# Refining a minibinder against a helix-turn-helix regulator

A phenylalanine on one of the target's helices formed the centre of this site, ringed by side chains from two binder helices. The target was a helix-turn-helix transcriptional regulator from Acetobacteraceae, possibly a single domain of it, and the binder was a 94-residue miniprotein.

Target sequence: MKQKAAETFTLPRVTHPLLVRAMDSALVDPGHASLTQAWHQAGMSERSFRRHFLNETGMTWQAWITQARLFHAATLLAEGQRVTDVSAEVGYASLSAFAKAFTHLLGQSPVRFRKSQESK

Starting binder: MSAEELAEEIVRKMAETGEPSEEVLSLVRNLYEQAIKYGVSEEEDLEETGRKILVLIELISSPDYSEKVKRQALFNLREMLERLARRIEERKRR

A model of the two together, with the target as the first chain:
Amino acid sequence: MKQKAAETFTLPRVTHPLLVRAMDSALVDPGHASLTQAWHQAGMSERSFRRHFLNETGMTWQAWITQARLFHAATLLAEGQRVTDVSAEVGYASLSAFAKAFTHLLGQSPVRFRKSQESK
Amino acid sequence: MSAEELAEEIVRKMAETGEPSEEVLSLVRNLYEQAIKYGVSEEEDLEETGRKILVLIELISSPDYSEKVKRQALFNLREMLERLARRIEERKRR
Repeated sequence: MKQKAAETFTLPRVTHPLLVRAMDSALVDPGHASLTQAWHQAGMSERSFRRHFLNETGMTWQAWITQARLFHAATLLAEGQRVTDVSAEVGYASLSAFAKAFTHLLGQSPVRFRKSQESK
Repeated sequence: MSAEELAEEIVRKMAETGEPSEEVLSLVRNLYEQAIKYGVSEEEDLEETGRKILVLIELISSPDYSEKVKRQALFNLREMLERLARRIEERKRR
């Protein structure tokens, strides 16, 4: 009897080649990625891109790129980079906006996160 | 294992257990070594990519984060690993 345990957790799987291309490009430098670049890279209209991206991922492009930026920020903070430098690197014009978004996603402030990584 | 298979296995194990076992870390190291071997570092900061992967794995395994955050991190991890695998395979065909 085969177990179905391998189906207990699912992630959205993006298979559309043009969406994959746009996502791969954005992951290289999320702080400079933009929706305009994404749908242009995909060779789709903005409306079509937004629709396909939402259908395949269950989230908007903006929500996804925000996550990518903040996880990138976590990496830079873990390296010991200054919070103000990290904020700018990942595309935030305001330190307070960065801190709010980071805290919303990661459950702790950038300063606290960075400090927690110093013993690693 | 091919780069694609390594990426798939890393994601599968992290999704199933949420633990950075020695087996998972060995798979990540193998994938990273393939990226070095095929020259991916000529196109991107591979050390930074590797650190991103490891930070995501740590986030997934930490008791400090909600299941929602862990799912988001796992999705990002898969996209990072699959992208890296695609770069490796593209370089192998040169």

The central phenylalanine was target F71. Binder helix 3 lay across it and the neighbouring H72 and T75, while helix 4 extended toward target F9, R13, D24 and L27. All structures and binding outcomes described here came from computation rather than measurement. Each design was made from, and compared with, the reference: the best design up to that point, initially the starting binder. Replacements always refer to the binder.

## R71L and E82P

In binder helix 4, R71 lay against target F9 and E82 formed a salt bridge with target R13. With R71L and E82P, the design was expected to be a much weaker binder. It could not be placed reliably on the target. Proline removes the charge and disrupts helical hydrogen bonding, a plausible cause, although the two replacements were not separated.

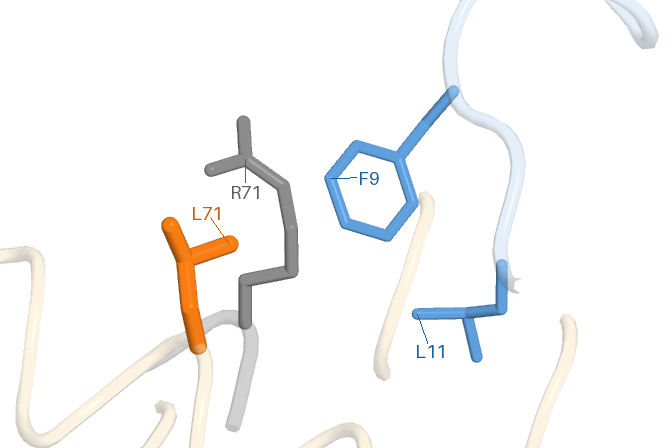
R71L near target F9 and L11, with the variant laid onto the earlier pose; the old side chain is gray, the new one orange and target residues blue. Here and below, any dashes link polar atoms that lie close in one sampled model; the discussion ignores those that don't recur across predictions.

## Y65F

Binder Y65, in a loop, touched target L106 and hydrogen-bonded to Q108. Y65F was predicted to be strongly deleterious. The phenylalanine packed against target L106 and F113 but lacked the hydroxyl, suggesting that extra packing could not make up for the hydrogen bond.

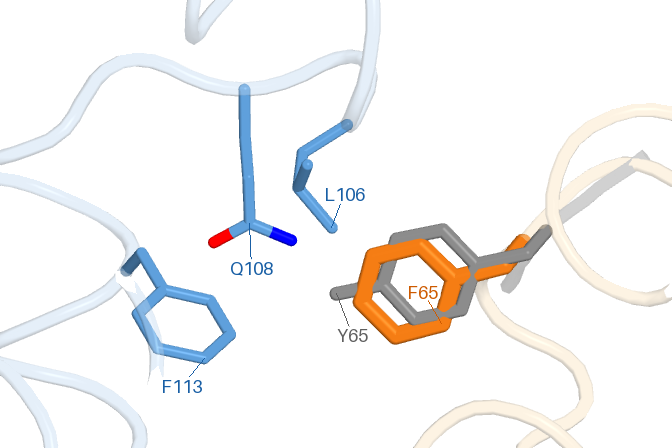
Y65F with target L106, Q108 and F113.

## A73H and R83V

A73H and R83V altered helix 4, where the alanine rested on target F71 and the arginine on target D24 and L27. The pair was far inferior by the score and gave no dependable pose. Histidine may have crowded the ring, or valine may have been too short to reach its partners.

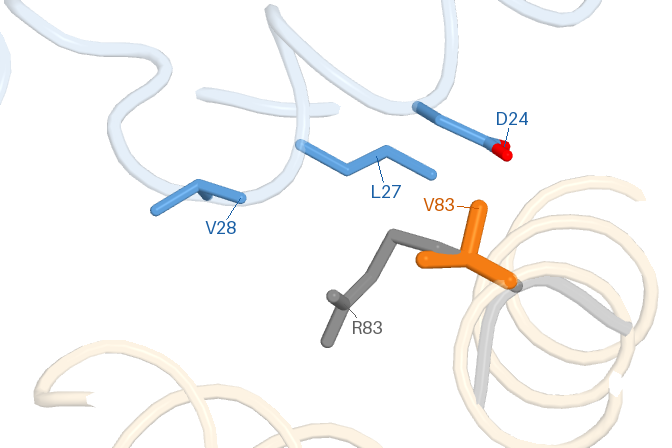
R83V near target D24, L27 and V28, with the variant laid onto the earlier pose.

## E48Q and Q72I

Binder E48, in helix 3, contacted target H72, while binder Q72, in helix 4, contacted target Q67 and F71. Combining E48Q and Q72I was expected to weaken binding greatly. Q48 only grazed the histidine, and I72 kept the old partners and added target L105. Binder N76 lost a hydrogen bond to target Q67, but these shifts did not clearly explain so large a drop.

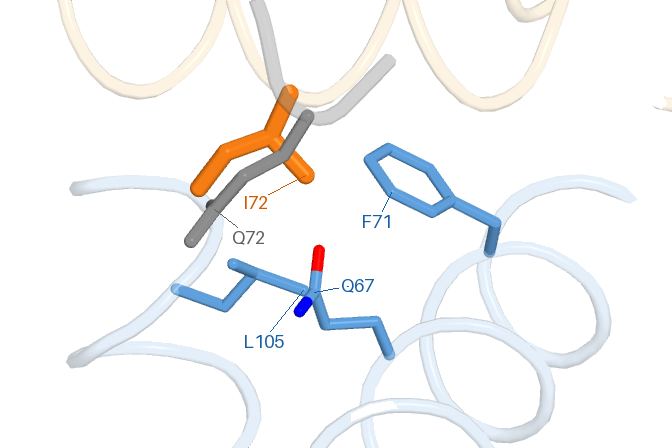
Q72I with target Q67, F71 and L105.

## L74A

L74A shortened a helix 4 leucine that packed against target F9 and L11. This design was expected to be a stronger binder and became the reference.

The alanine kept only F9, but binder helix 1 gained contacts: V11 and M14 met target F9, and A15 made a backbone hydrogen bond with target A6. The smaller side chain probably made room for the target's N-terminal segment. The bond from binder N76 to target Q67 vanished here too, so it appeared dispensable.

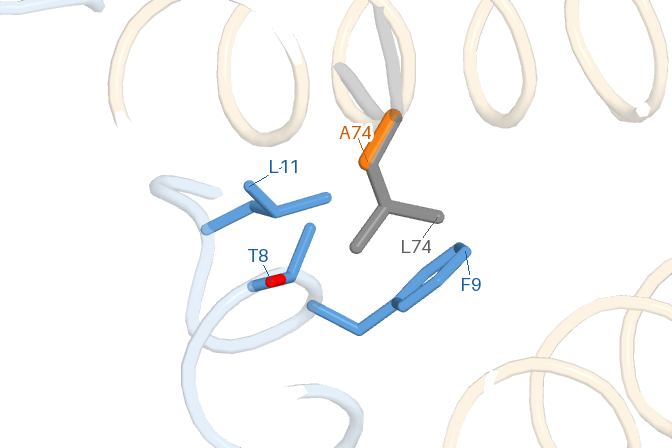
L74A with target T8, F9 and L11.

## V55A

In the reference, binder V55 of helix 3 only brushed target A74, T75 and A78. V55A proved far inferior by the score, and its placement was uncertain. Such light contacts did not explain the result, though the valine may have filled space or supported its neighbours.

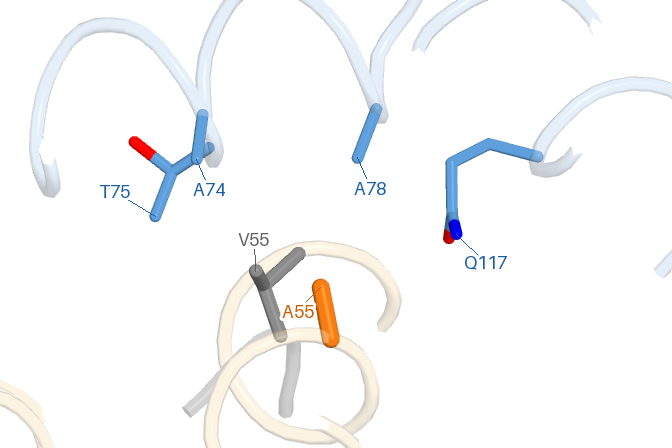
V55A with target A74, T75, A78 and Q117.

## E79D

Binder E79, in helix 4, leaned on target M23. The predicted effect of E79D was severely deleterious, with no trustworthy complex. Aspartate keeps the charge but is shorter and less suited to helices, so reach or helix stability may have suffered.

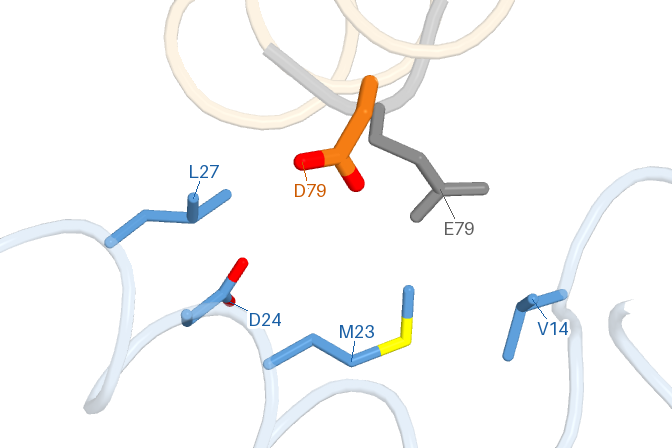
E79D with target V14, M23, D24 and L27.

## M14L and A73L

Binder M14, in helix 1, touched target F9, and binder A73 touched target F71. Together, M14L and A73L gave a design expected to bind much more weakly. L14 scarcely reached F9, and the backbone bond to target A6 disappeared. L73 still met target F71, but binder L59 no longer did. Crowding at position 73 would fit both this design and the one containing A73H, though neither isolated it.

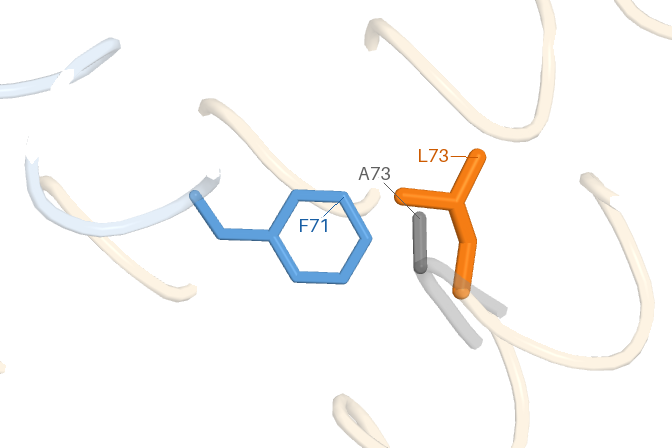
A73L with target F71.

## R51Q

Binder R51, in helix 3, packed against target E79 and formed a salt bridge with it. R51Q was predicted to be highly deleterious. The glutamine touched target T75 instead, and the lost charge pair was the likely cost.

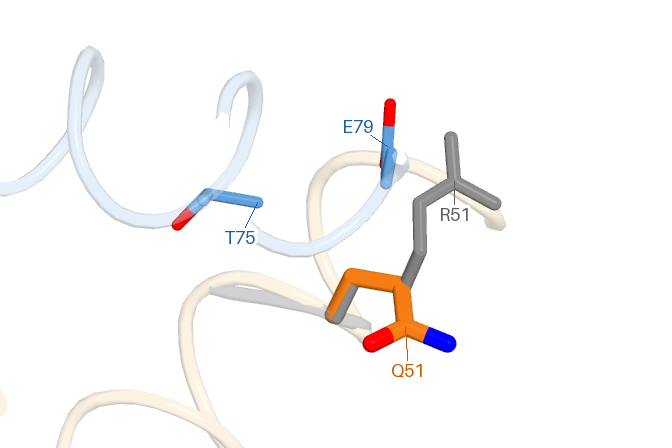
R51Q with target T75 and E79.

## K70D

K70D reversed the charge of a helix 4 residue that made only glancing contact with target T8. By the score, it was greatly inferior. The aspartate formed salt bridges with target K2 and K4, yet hydrogen bonds from binder K52 to target H72 and from binder E67 to target T8 were lost. The new charge pairs may have drawn the interface out of a better arrangement.

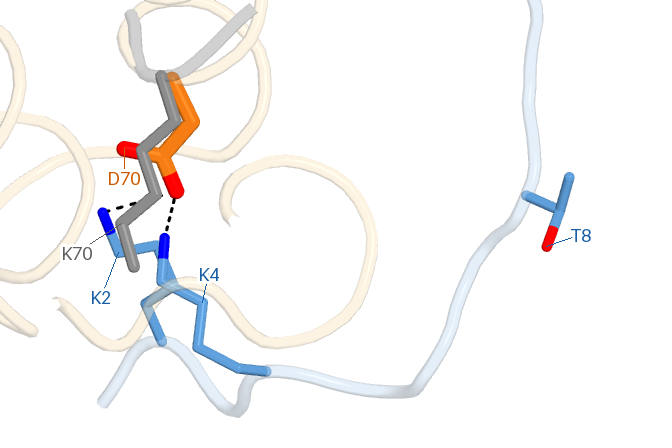
K70D with target K2, K4 and T8.

## R51N and R78D

R51N replaced the salt-bridge partner of target E79. R78D replaced a helix 4 arginine that hydrogen-bonded to the backbone of target L11 and P12, close to the like-charged R13. A much weaker binder was expected, and no reliable pose emerged. Aspartate might have suited target R13, but it cannot donate side-chain hydrogen bonds to backbone carbonyls as arginine can. Either replacement could have contributed.

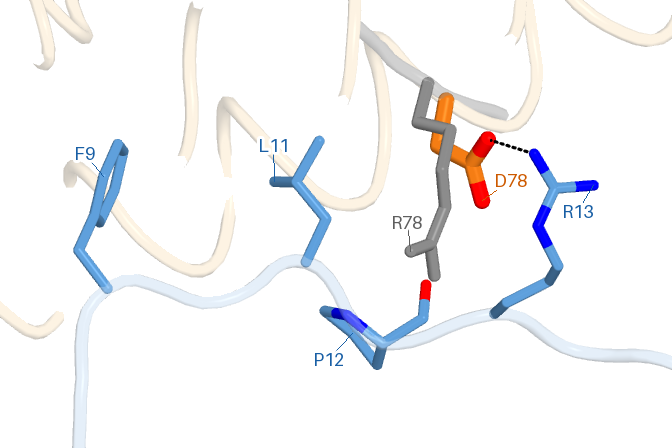
R78D with target F9, L11, P12 and R13.

## A15W and A74I

Binder A15 and A74 both rested on target F9, and A15 also made the backbone bond to target A6. The design with A15W and A74I was inferior by the score. W15 met target K4 instead, I74 had no consistent partner, and binder M14 and I60 lost target F9. Added bulk probably displaced this segment, consistent with the earlier gain from L74A, though the two effects could not be separated.

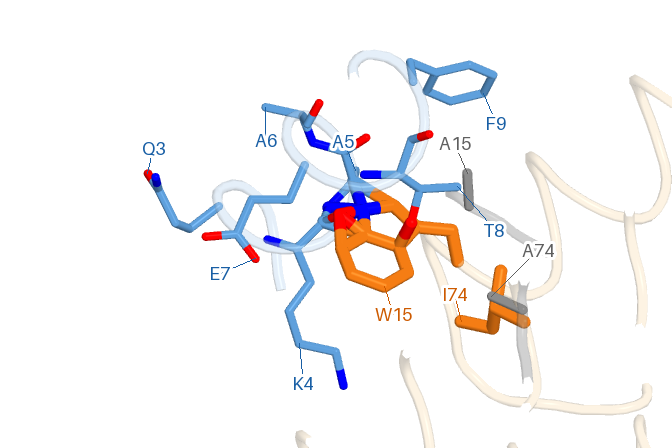
A15W and A74I with target residues Q3 through F9.

## R83Q

Binder R83 stretched across target D24, L27 and V28. R83Q was predicted to be very deleterious, leaving the binding mode unresolved. As with the earlier valine, a shorter, neutral side chain probably could not both cover the nonpolar residues and complement the nearby aspartate.

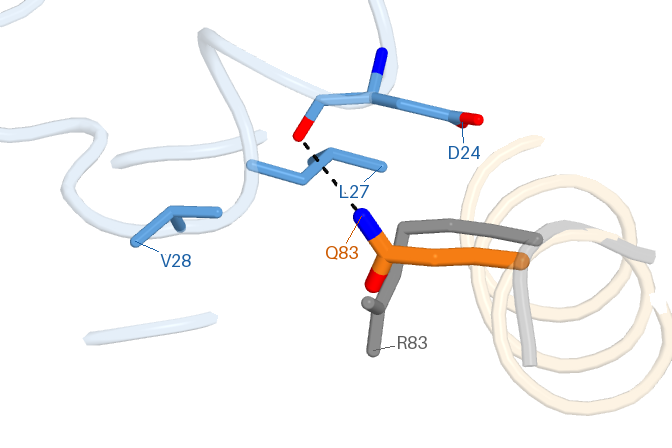
R83Q with target D24, L27 and V28.

## E67R and N76W

Binder E67 touched target K4 and hydrogen-bonded to T8, while binder N76 touched target F71. With E67R and N76W, both in helix 4, expected binding was far weaker. R67 found no lasting partner. W76 contacted target L27, W64, Q67, A68 and F71, but binder K52, I60 and Y65 each lost a contact. Repulsion from target K4, an oversized ring, or both may have outweighed the new packing.

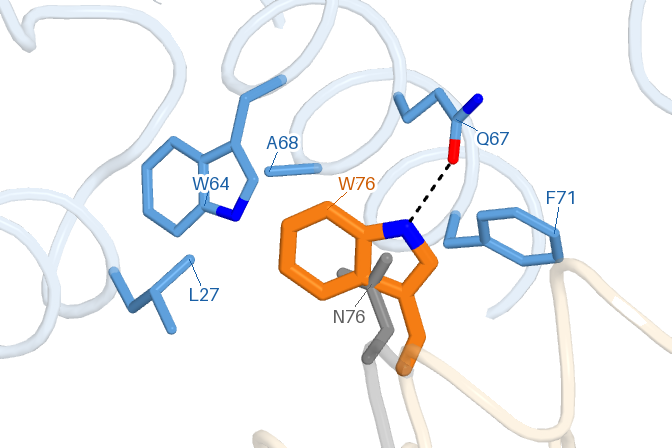
N76W with target L27, W64, Q67, A68 and F71.

## A15G

A15G removed the helix 1 methyl group that touched target F9, at the residue whose backbone bonded to target A6. It was predicted to be neutral, and the reference was kept. Glycine only skimmed target A5, E7, T8 and F9, suggesting that the alanine's own contacts added little.

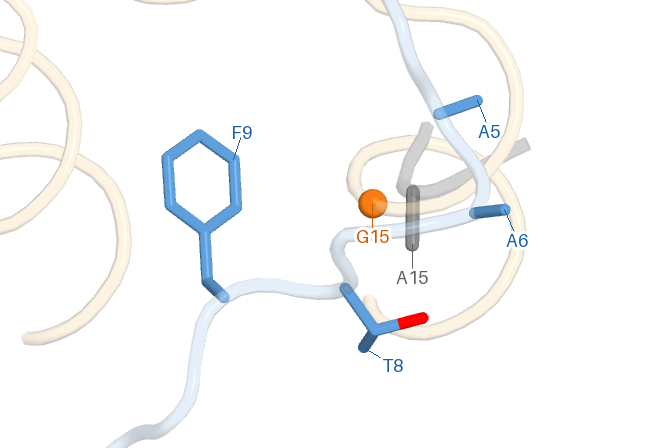
A15G with target A5, A6, T8 and F9.

## R51N

R51N alone again replaced the arginine paired with target E79. The design was expected to be a weaker binder. Asparagine hydrogen-bonded to that glutamate, perhaps explaining why it cost less than glutamine, but it supplied no charge. The larger drop when it was paired with R78D implied that binder R78 mattered too.

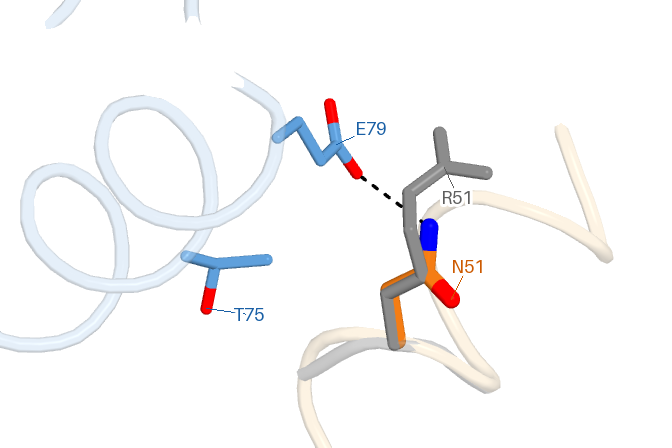
R51N with target T75 and E79.

## E48F and N76F

Binder E48 touched target H72 and sat near the like-charged target E79, while binder N76 touched target F71. E48F with N76F was predicted to be beneficial, and both were carried into the new reference.

F48 spread over target H72, T75, L76 and E79, with no charge to repel the glutamate. F76 nestled among target L27, W64, Q67, A68 and F71, and binder E79 gained a hydrogen bond to target W64. Both rings plausibly improved packing, but neither was tested alone. Tryptophan had reached the same residues from position 76, so its poorer result may have reflected its size or the accompanying E67R.

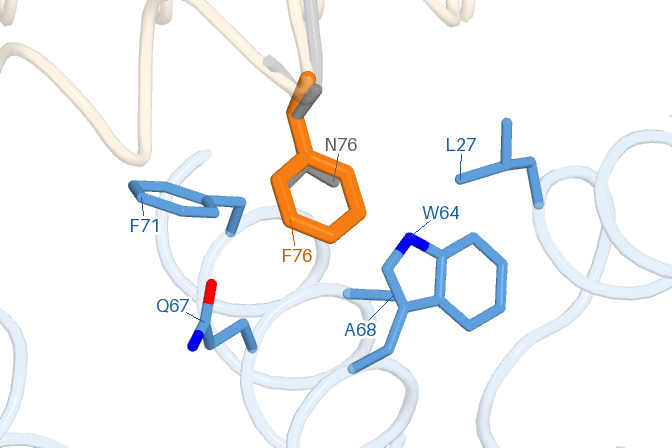
N76F with target L27, W64, Q67, A68 and F71.

## V69W and R86L

In helix 4, binder V69 touched target L106, while binder R86 lay on target V20 and formed a salt bridge with D24. The design carrying V69W and R86L was far inferior by the score and lacked a credible pose. Excess bulk, the missing charge pair, or both could have been responsible.

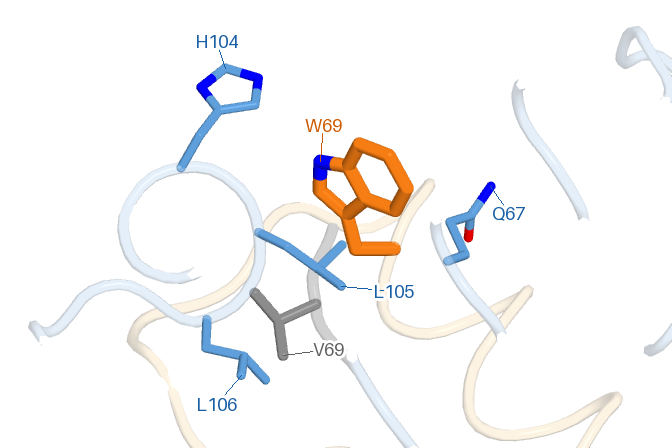
V69W with target Q67, H104, L105 and L106.

## What the target wants from a binder

The best design carried E48F, L74A and N76F. It had a confidently modelled interface and was expected to be a much stronger binder than the starting sequence.

Final binder: MSAEELAEEIVRKMAETGEPSEEVLSLVRNLYEQAIKYGVSEEEDLEFTGRKILVLIELISSPDYSEKVKRQAAFFLREMLERLARRIEERKRR

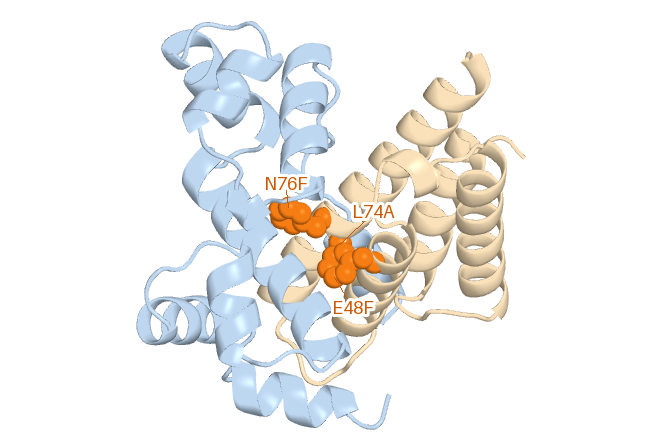
The whole final complex, with the target pale blue, the binder pale orange and side chains that differ from the start as orange spheres.

The predictions favored a nonpolar centre, with binder L56, L59, A73 and F76 around target F71, and binder F48 and V55 against target T75. The phenylalanines at positions 48 and 76 were supported only as a pair. Near target F9, they favored small side chains: alanine at binder position 74, and alanine or glycine at 15.

Around that centre, they favored long arginines: binder R51 for target E79, R78 for the backbone around target P12, R83 beside target D24 and L27, and, less certainly, R86 for target D24. They also favored keeping the hydroxyl of binder Y65 for target Q108 and the full length of binder E79 near target W64.

The predictions argued against shortening those side chains or binder V55, and against aspartate at binder position 70 despite its new salt bridges. On the evidence of paired replacements only, they also discouraged proline within helix 4 and extra bulk at binder positions 15, 69 and 73.